Side-chain changes in a nanobody designed against ribosome-binding factor A

The target is ribosome-binding factor A from Chrysiogenaceae.

Target sequence: MSIRTEKVNSLVLQTLSQIIQKEIPLDYGLVNVNSVQTSGDLSMAKVYYGVLGSEDQVAMAIDYIDQHSRSLQHLLNQQLRHMKTVPKLRFIFDQGSEHSVRIARILDELKNKEED

Starting nanobody, numbered sequentially along the chain: QVQLVESGGGLVQAGGSLRLSCAASGFISSRSVMYWYRQAPGKEREWVAAISYGGTIKRYADSVKGRFTISRDNAKNTVYLQMNSLKPEDTAVYYCNVRGYSSTGGRIEYWGQGTQVTVSA

A model of the two together, with the target as the first chain:
Amino acid sequence: MSIRTEKVNSLVLQTLSQIIQKEIPLDYGLVNVNSVQTSGDLSMAKVYYGVLGSEDQVAMAIDYIDQHSRSLQHLLNQQLRHMKTVPKLRFIFDQGSEHSVRIARILDELKNKEED
Amino acid sequence: QVQLVESGGGLVQAGGSLRLSCAASGFISSRSVMYWYRQAPGKEREWVAAISYGGTIKRYADSVKGRFTISRDNAKNTVYLQMNSLKPEDTAVYYCNVRGYSSTGGRIEYWGQGTQVTVSA
Repeated sequence: MSIRTEKVNSLVLQTLSQIIQKEIPLDYGLVNVNSVQTSGDLSMAKVYYGVLGSEDQVAMAIDYIDQHSRSLQHLLNQQLRHMKTVPKLRFIFDQGSEHSVRIARILDELKNKEED
Repeated sequence: QVQLVESGGGLVQAGGSLRLSCAASGFISSRSVMYWYRQAPGKEREWVAAISYGGTIKRYADSVKGRFTISRDNAKNTVYLQMNSLKPEDTAVYYCNVRGYSSTGGRIEYWGQGTQVTVSA
């Protein structure tokens, strides 16, 4: 456990969440950055993300992130240009159980929204 | 395992229309996205349109918005590109592409052989 690594995790998560919200088409469902795990030497970061929506929306979001990972990396580098090293991102689609309560709440929100 | 075959290309005068088809053989996952790309001589391949498996999400390049329409018929395993108001700049080989992920997480990508579209002035 490193205070520097935890600070980088938080900064990347916050910054990348804002980038994703702005860049990914609005109708591709709910894309969330669930966690960021930066390597000890700060050279690489695993970005675990989830997507909530219809099968079509999930597919479009996953494909978008796969195709545009370099563009998302570039935007992160620009916003974090003050850092000596910005880690290289590895995006991992994650529907892991450790986020099950949060996922359940999001699904309830989508269900209520469909009633409108 | 999956083969994509484009058809419907040809020679047409500017202002005319063509309908391209992309027939798929084999299994295509419900988590797939189908694309049309095109490549003019001496230029890089460029994206034209995209459609989700269920057909509920469609996207177009700015250069073709309002003129081209992507659709699909999953019973026939076929994706279509209706091209209206064709311009000489639309002259290219048009390719069908499928991108998706297997249930085990592996990326799957297939390309068709292409079909030539030539729009005369």

All structures and outcomes described here are computational predictions, and none has been tested by experiment.

1. The R107Y candidate is predicted to bind about as well as the reference, meaning the best design so far, here the starting nanobody. In CDR3, R107 forms a salt bridge with target D66, whereas tyrosine simply rests against that residue. A hydrogen bond from binder S30 to target E55 also disappears. The charge at 107 appears dispensable when another large side chain takes its place, and the reference stands.

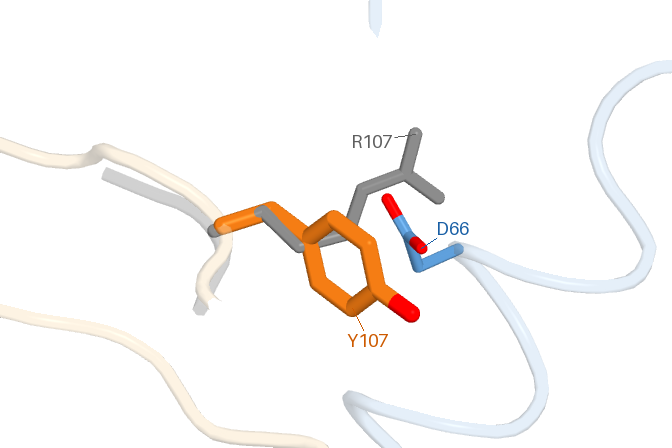
R107Y beside target D66, with the old binder laid onto the new pose; in the close-ups, old side chains are gray, new ones orange and target residues blue. These views use one predicted model apiece and draw its polar contacts as dashes; the text goes by what most predictions agree on, which may be fewer bonds.

2. R31M leaves the predicted hold on the target essentially as it was. This CDR1 arginine lies against target V58, and methionine reaches both V58 and A59, a hydrophobic patch that suits an uncharged chain. Elsewhere, binder R107 gains close contact with target D66 as binder Y101 loses it, and the S30 hydrogen bond again disappears. The change is not kept.

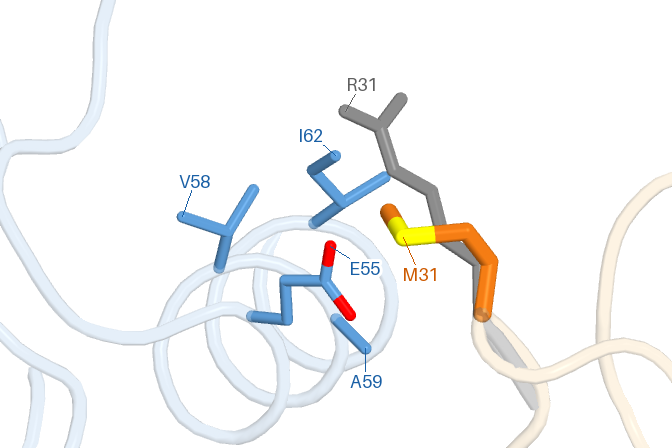
R31M with target E55, V58, A59 and I62, the old binder laid onto the new pose.

3. Predicted affinity after R99Y is greatly reduced. R99 in CDR3 forms salt bridges with target D63 and D66 and lies against Q67. The candidate yields no reliable model of the complex, so its contacts cannot be read. A neutral, rigid ring is probably a poor substitute for a flexible cation between these aspartates, and arginine stays.

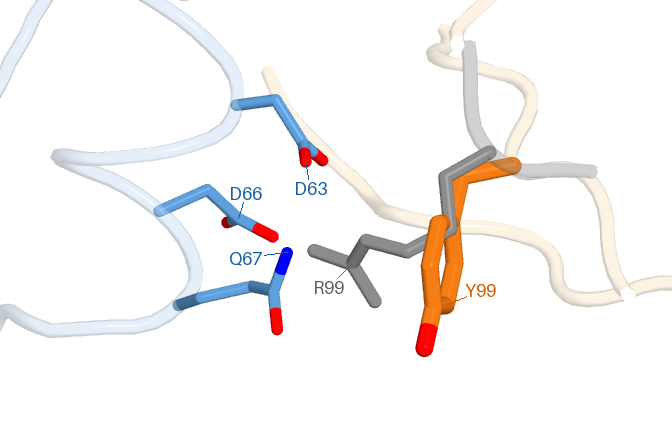
R99Y with target D63, D66 and Q67, the candidate laid onto the earlier design's pose.

4. When G100L is introduced into the reference, predicted binding improves greatly. Neither residue at this CDR3 position makes a persistent contact with the target, and the gains arise elsewhere. Binder R31 meets target I62, R99 hydrogen-bonds to target Q67, and the backbone of binder T104 forms a hydrogen bond with that of target F93, a strand residue. Replacing a flexible glycine may settle the loop into a shape that fits this strand. The candidate becomes the reference.

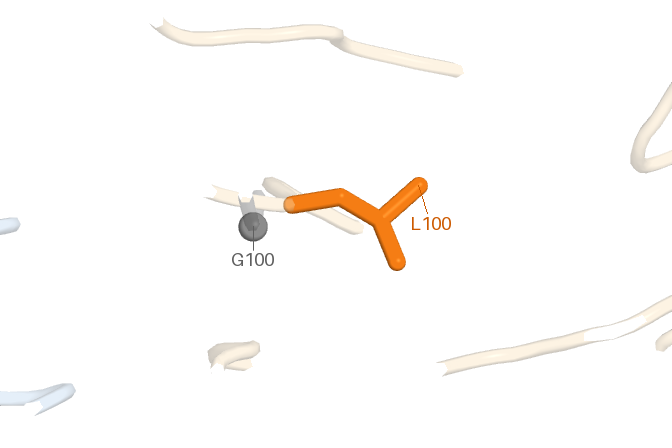
G100L, with no target residue close enough to be drawn.

5. As a result of Y101R, predicted affinity falls sharply. In the reference, this CDR3 tyrosine lies across target I62, D63 and D66 and hydrogen-bonds to D63. With arginine, the binder cannot be placed with confidence. Although a positive charge might seem suited to the aspartates, it apparently cannot replace a ring that offers both a broad nonpolar face and a hydroxyl. Y101 is retained.

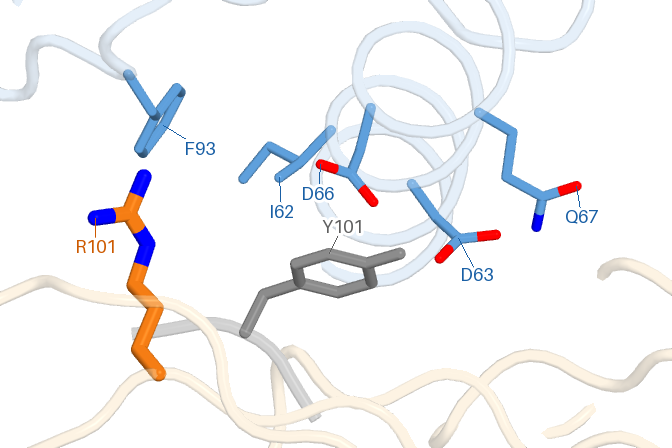
Y101R with target I62, D63, D66, Q67 and F93.

6. S52L/Y53L/T104V strongly disfavors binding in the prediction, and no dependable pose emerges. In CDR2, S52 hydrogen-bonds to target D56 and fits against M60, while Y53 only grazes D56. Leucine at 52 removes the hydroxyl and adds bulk, a plausible source of harm. T104 in CDR3 binds target F93 through its backbone, which valine could in principle also do. The effects cannot be separated, and all three changes are dropped.

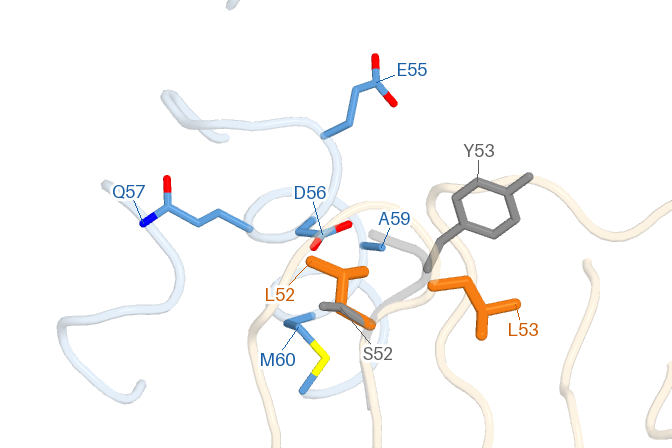
S52L and Y53L with target E55, D56, Q57, A59 and M60, the candidate laid onto the earlier design's pose.

7. The S32G/Y53F/R59F candidate is predicted to bind far more weakly than the reference. Binder positions 32 (CDR1) and 53 (CDR2) remain marginal to the interface, while CDR2 position 59 trades a salt bridge with target D27 for nonpolar contact with M60. Binder R31 moves from target I62 and F93 to E55 and V58, and T104 loses its backbone bond to F93. Either lost polar link could matter, but no single change can be blamed, and none is kept.

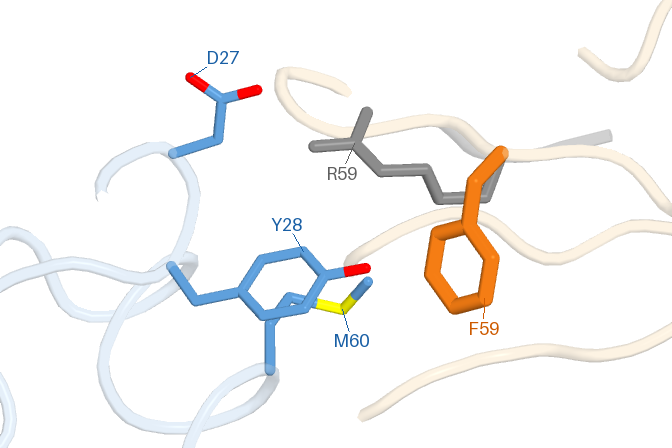
R59F with target D27, Y28 and M60.

8. G55A leaves the modelled grip on the target much as it was. This CDR2 residue hydrogen-bonds to target D56 through its backbone, and alanine preserves that bond. An added methyl group seems to be tolerated without contributing anything, so the reference keeps glycine.

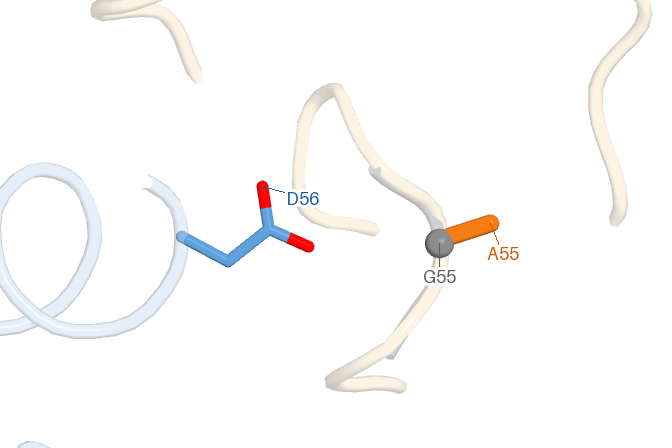
G55A with target D56.

9. Predicted affinity after S52T/G55P/S103V is much reduced, with no trustworthy pose to inspect. Binder S52 and G55 both hydrogen-bond to target D56, whereas S103 in CDR3 only brushes F93. Proline lacks the amide hydrogen that glycine and alanine can offer a carboxylate, and the branch of threonine may crowd position 52. Disruption around D56 is a reasonable but unproven explanation, and the set is discarded.

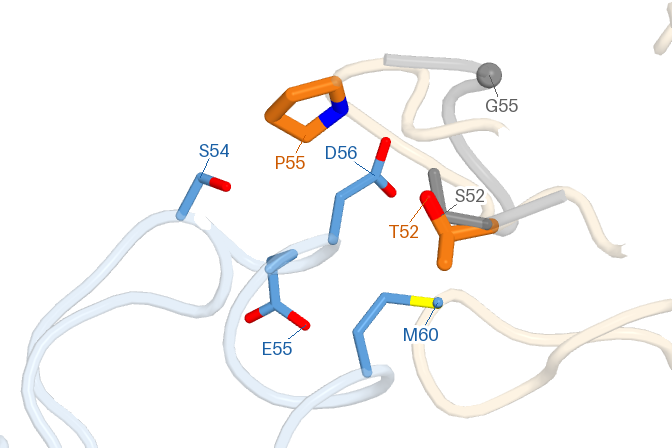
S52T and G55P with target S54, E55, D56 and M60, the candidate laid onto the earlier design's pose.

10. When R31L/M34T/G106E is introduced, predicted binding improves. In CDR1, leucine at 31 settles against target V58 and A59, where arginine had met I62 and F93, and position 34 has no lasting target contact before or after. In CDR3, glutamate at 106 forms a salt bridge with target R90 that glycine could not supply. The neutral result of R31M hints that the new charge pair matters more than the hydrophobic exchange, but no candidate isolates it. All three changes enter the reference.

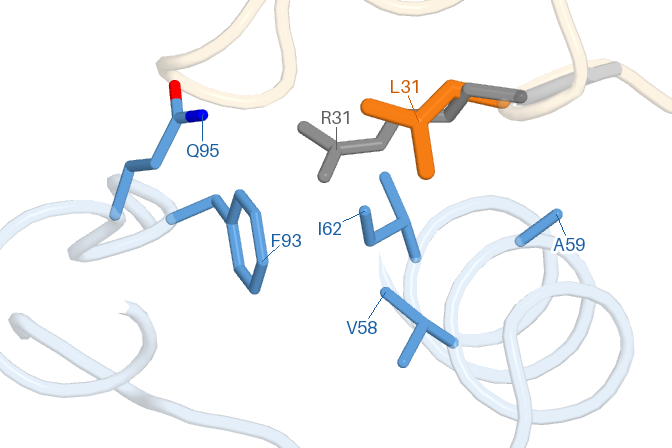
R31L with target V58, A59, I62, F93 and Q95.

11. As a result of S30G/G105Y/R107G, predicted affinity decreases. Position 30 in CDR1 stays at the edge of the interface, and tyrosine at 105 in CDR3 only skims target F93 despite its size. Glycine at 107 gives up all contact with target D66, which tyrosine had partly preserved, and the bond from binder T104 to target F93 is lost. These losses may explain the decline, though the changes share the responsibility in unknown proportions. The reference is unchanged.

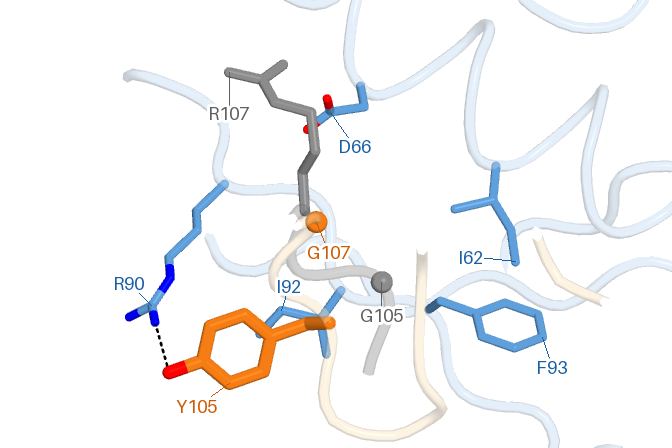
G105Y and R107G with target I62, D66, R90, I92 and F93.

12. Y101L strongly disfavors predicted binding. Leucine keeps the contact with target I62 but loses those that tyrosine makes with D63 and D66, including its hydrogen bonds. The pose shifts, breaking the bonds from binder T104 to target F93 and from binder R99 to target Q67. New contacts, among them a salt bridge from binder R59 to target D27, do not compensate. Hydrophobicity alone seems insufficient here, and tyrosine remains.

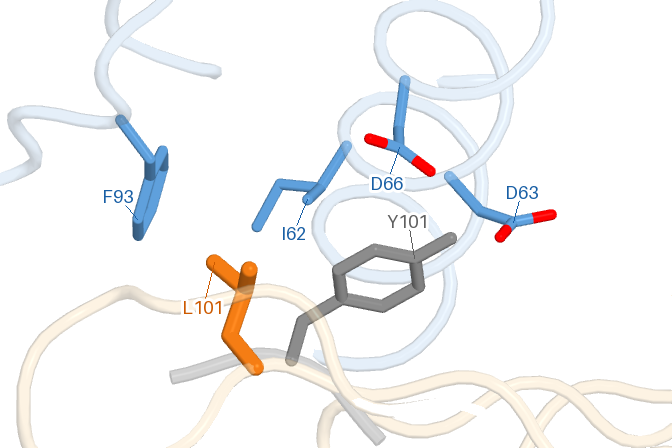
Y101L with target I62, D63, D66 and F93.

13. The Y35V candidate is predicted to bind far more weakly than the reference, and its position on the target is uncertain. Y35, at the end of CDR1, lies against target D63 and hydrogen-bonds to both D63 and Q67. Valine is short and has no hydroxyl, so it presumably can neither reach nor satisfy these polar groups. The change is rejected.

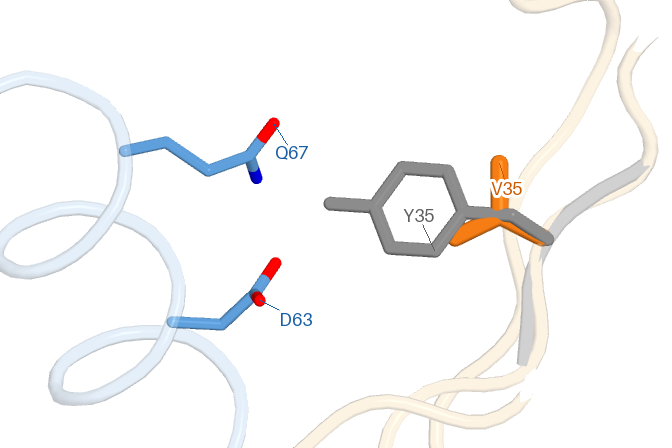
Y35V with target D63 and Q67, the candidate laid onto the earlier design's pose.

14. G54K leaves the predicted hold about where it was. Lysine preserves this CDR2 position's backbone bond to target D56, leans against that residue and adds a salt bridge with target E55. Further contacts appear, including one from the backbone of binder Y53 to D56. The contacts do not explain the lack of gain, although exposed salt bridges often contribute little in water. Glycine is retained.

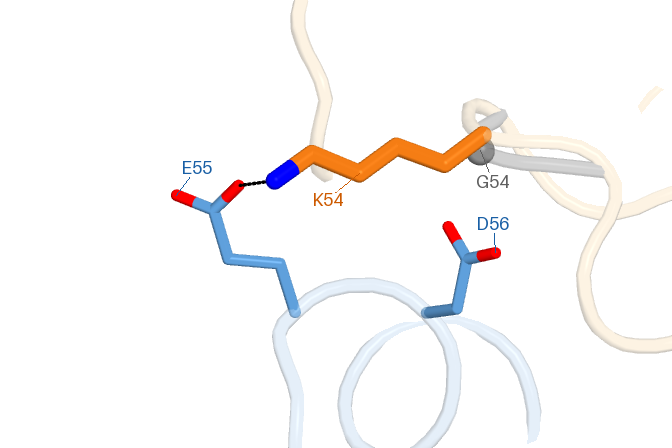
G54K with target E55 and D56.

15. Predicted affinity after Y101K is greatly reduced. Lysine touches target I62 and forms a salt bridge with D66, but loses contact with D63. The pose again shifts, and binder T104 parts from target F93. Together with the arginine and leucine results, this suggests that the site depends on the shape and hydrogen bonding of tyrosine, which the reference keeps.

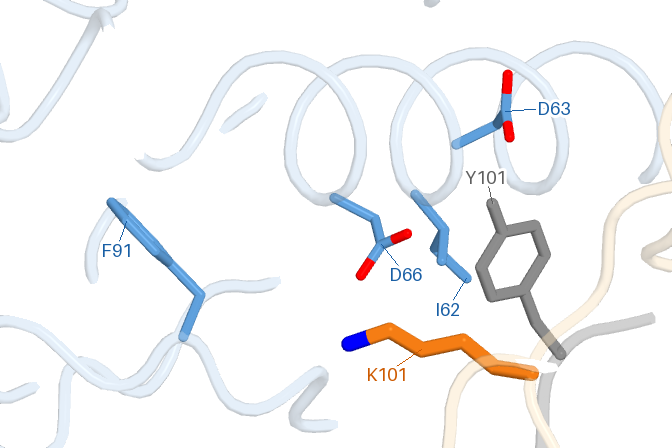
Y101K with target I62, D63, D66 and F91.

16. When S103L is introduced, predicted binding is essentially unchanged. Serine and leucine alike make only glancing contact with target F93 and Q95, and the sole gain is between binder L31 and target I62. This CDR3 position seems too peripheral for a larger hydrophobic group to help, so the change is not adopted.

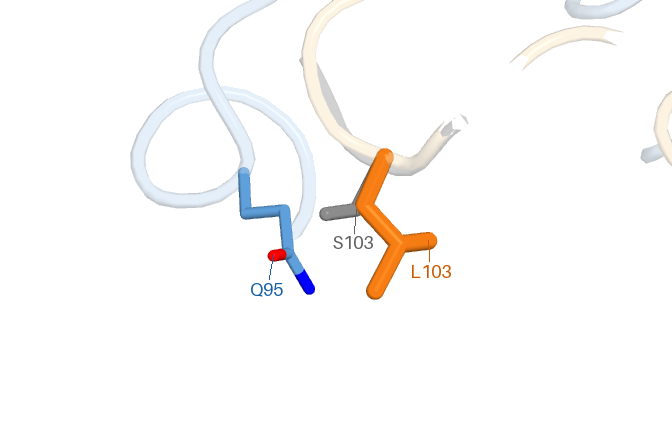
S103L with target Q95.

17. As a result of V33R/I57F/R59I, predicted affinity drops steeply, and no credible pose is obtained. V33 in CDR1 nestles against target A59, M60 and D63. In CDR2, I57 fits among target Y28, D56, Q57 and M60, and R59 hydrogen-bonds to Y28. Arginine and phenylalanine may overfill the close fit around M60, while isoleucine cannot make that hydrogen bond. Their separate effects are unknown, and none is carried forward.

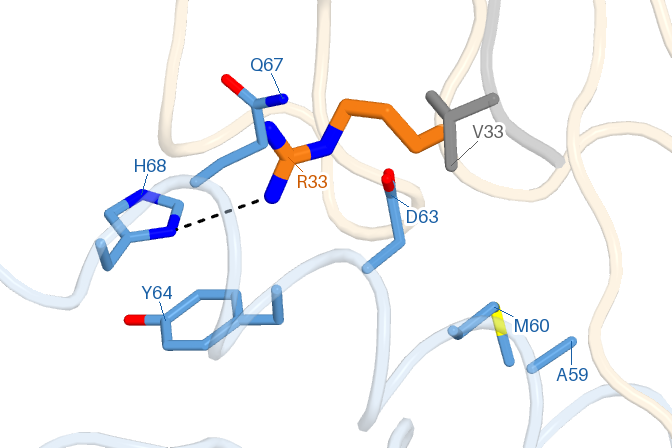
V33R with target A59, M60, D63, Y64, Q67 and H68.

The best design overall is the tenth candidate, which carries R31L/M34T/G100L/G106E. It has a confidently modelled interface and is predicted to bind far better than the starting nanobody.

Final sequence: QVQLVESGGGLVQAGGSLRLSCAASGFISSLSVTYWYRQAPGKEREWVAAISYGGTIKRYADSVKGRFTISRDNAKNTVYLQMNSLKPEDTAVYYCNVRLYSSTGERIEYWGQGTQVTVSA

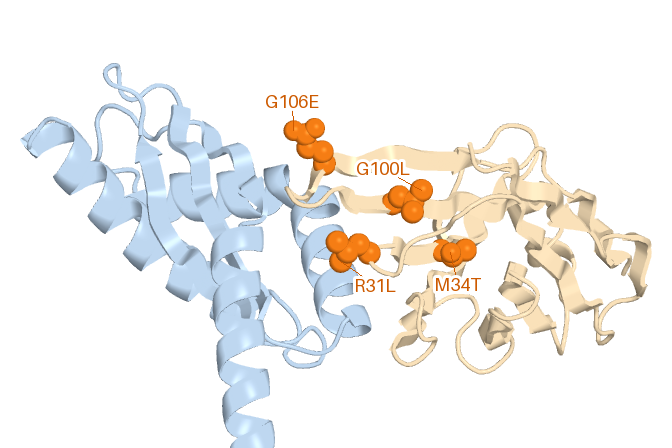
The whole final complex, with the target in pale blue, the binder in pale orange and the side chains that differ from the start as orange spheres.

The predictions favor a binder that meets the helical target residues D63, D66 and Q67 with tyrosines at 35 and 101 and arginine at 99, since every replacement tried at these positions is strongly unfavorable. Target D56 is held by binder S52, T56 and the backbone at 54 and 55. Beside it, the best design covers the nonpolar stretch from target V58 to M60 with the aliphatic L31, V33 and I57, and offers the polar R59 to the loop bearing target D27 and Y28.

In CDR3, the predictions favor leucine over glycine at 100, although it makes no steady contact itself, and a loop shape that pairs the T104 backbone with target F93. An acidic residue at 106, facing target R90, belongs to the improved combination, and either arginine or tyrosine serves at 107. They argue against replacing an anchoring tyrosine merely to add charge and, less firmly because the changes came in groups, against bulk at 33, 52 or 57, proline at 55, a nonpolar residue at 59 and glycine at 107. Larger side chains at 54 and 103 are tolerated but bring no predicted benefit.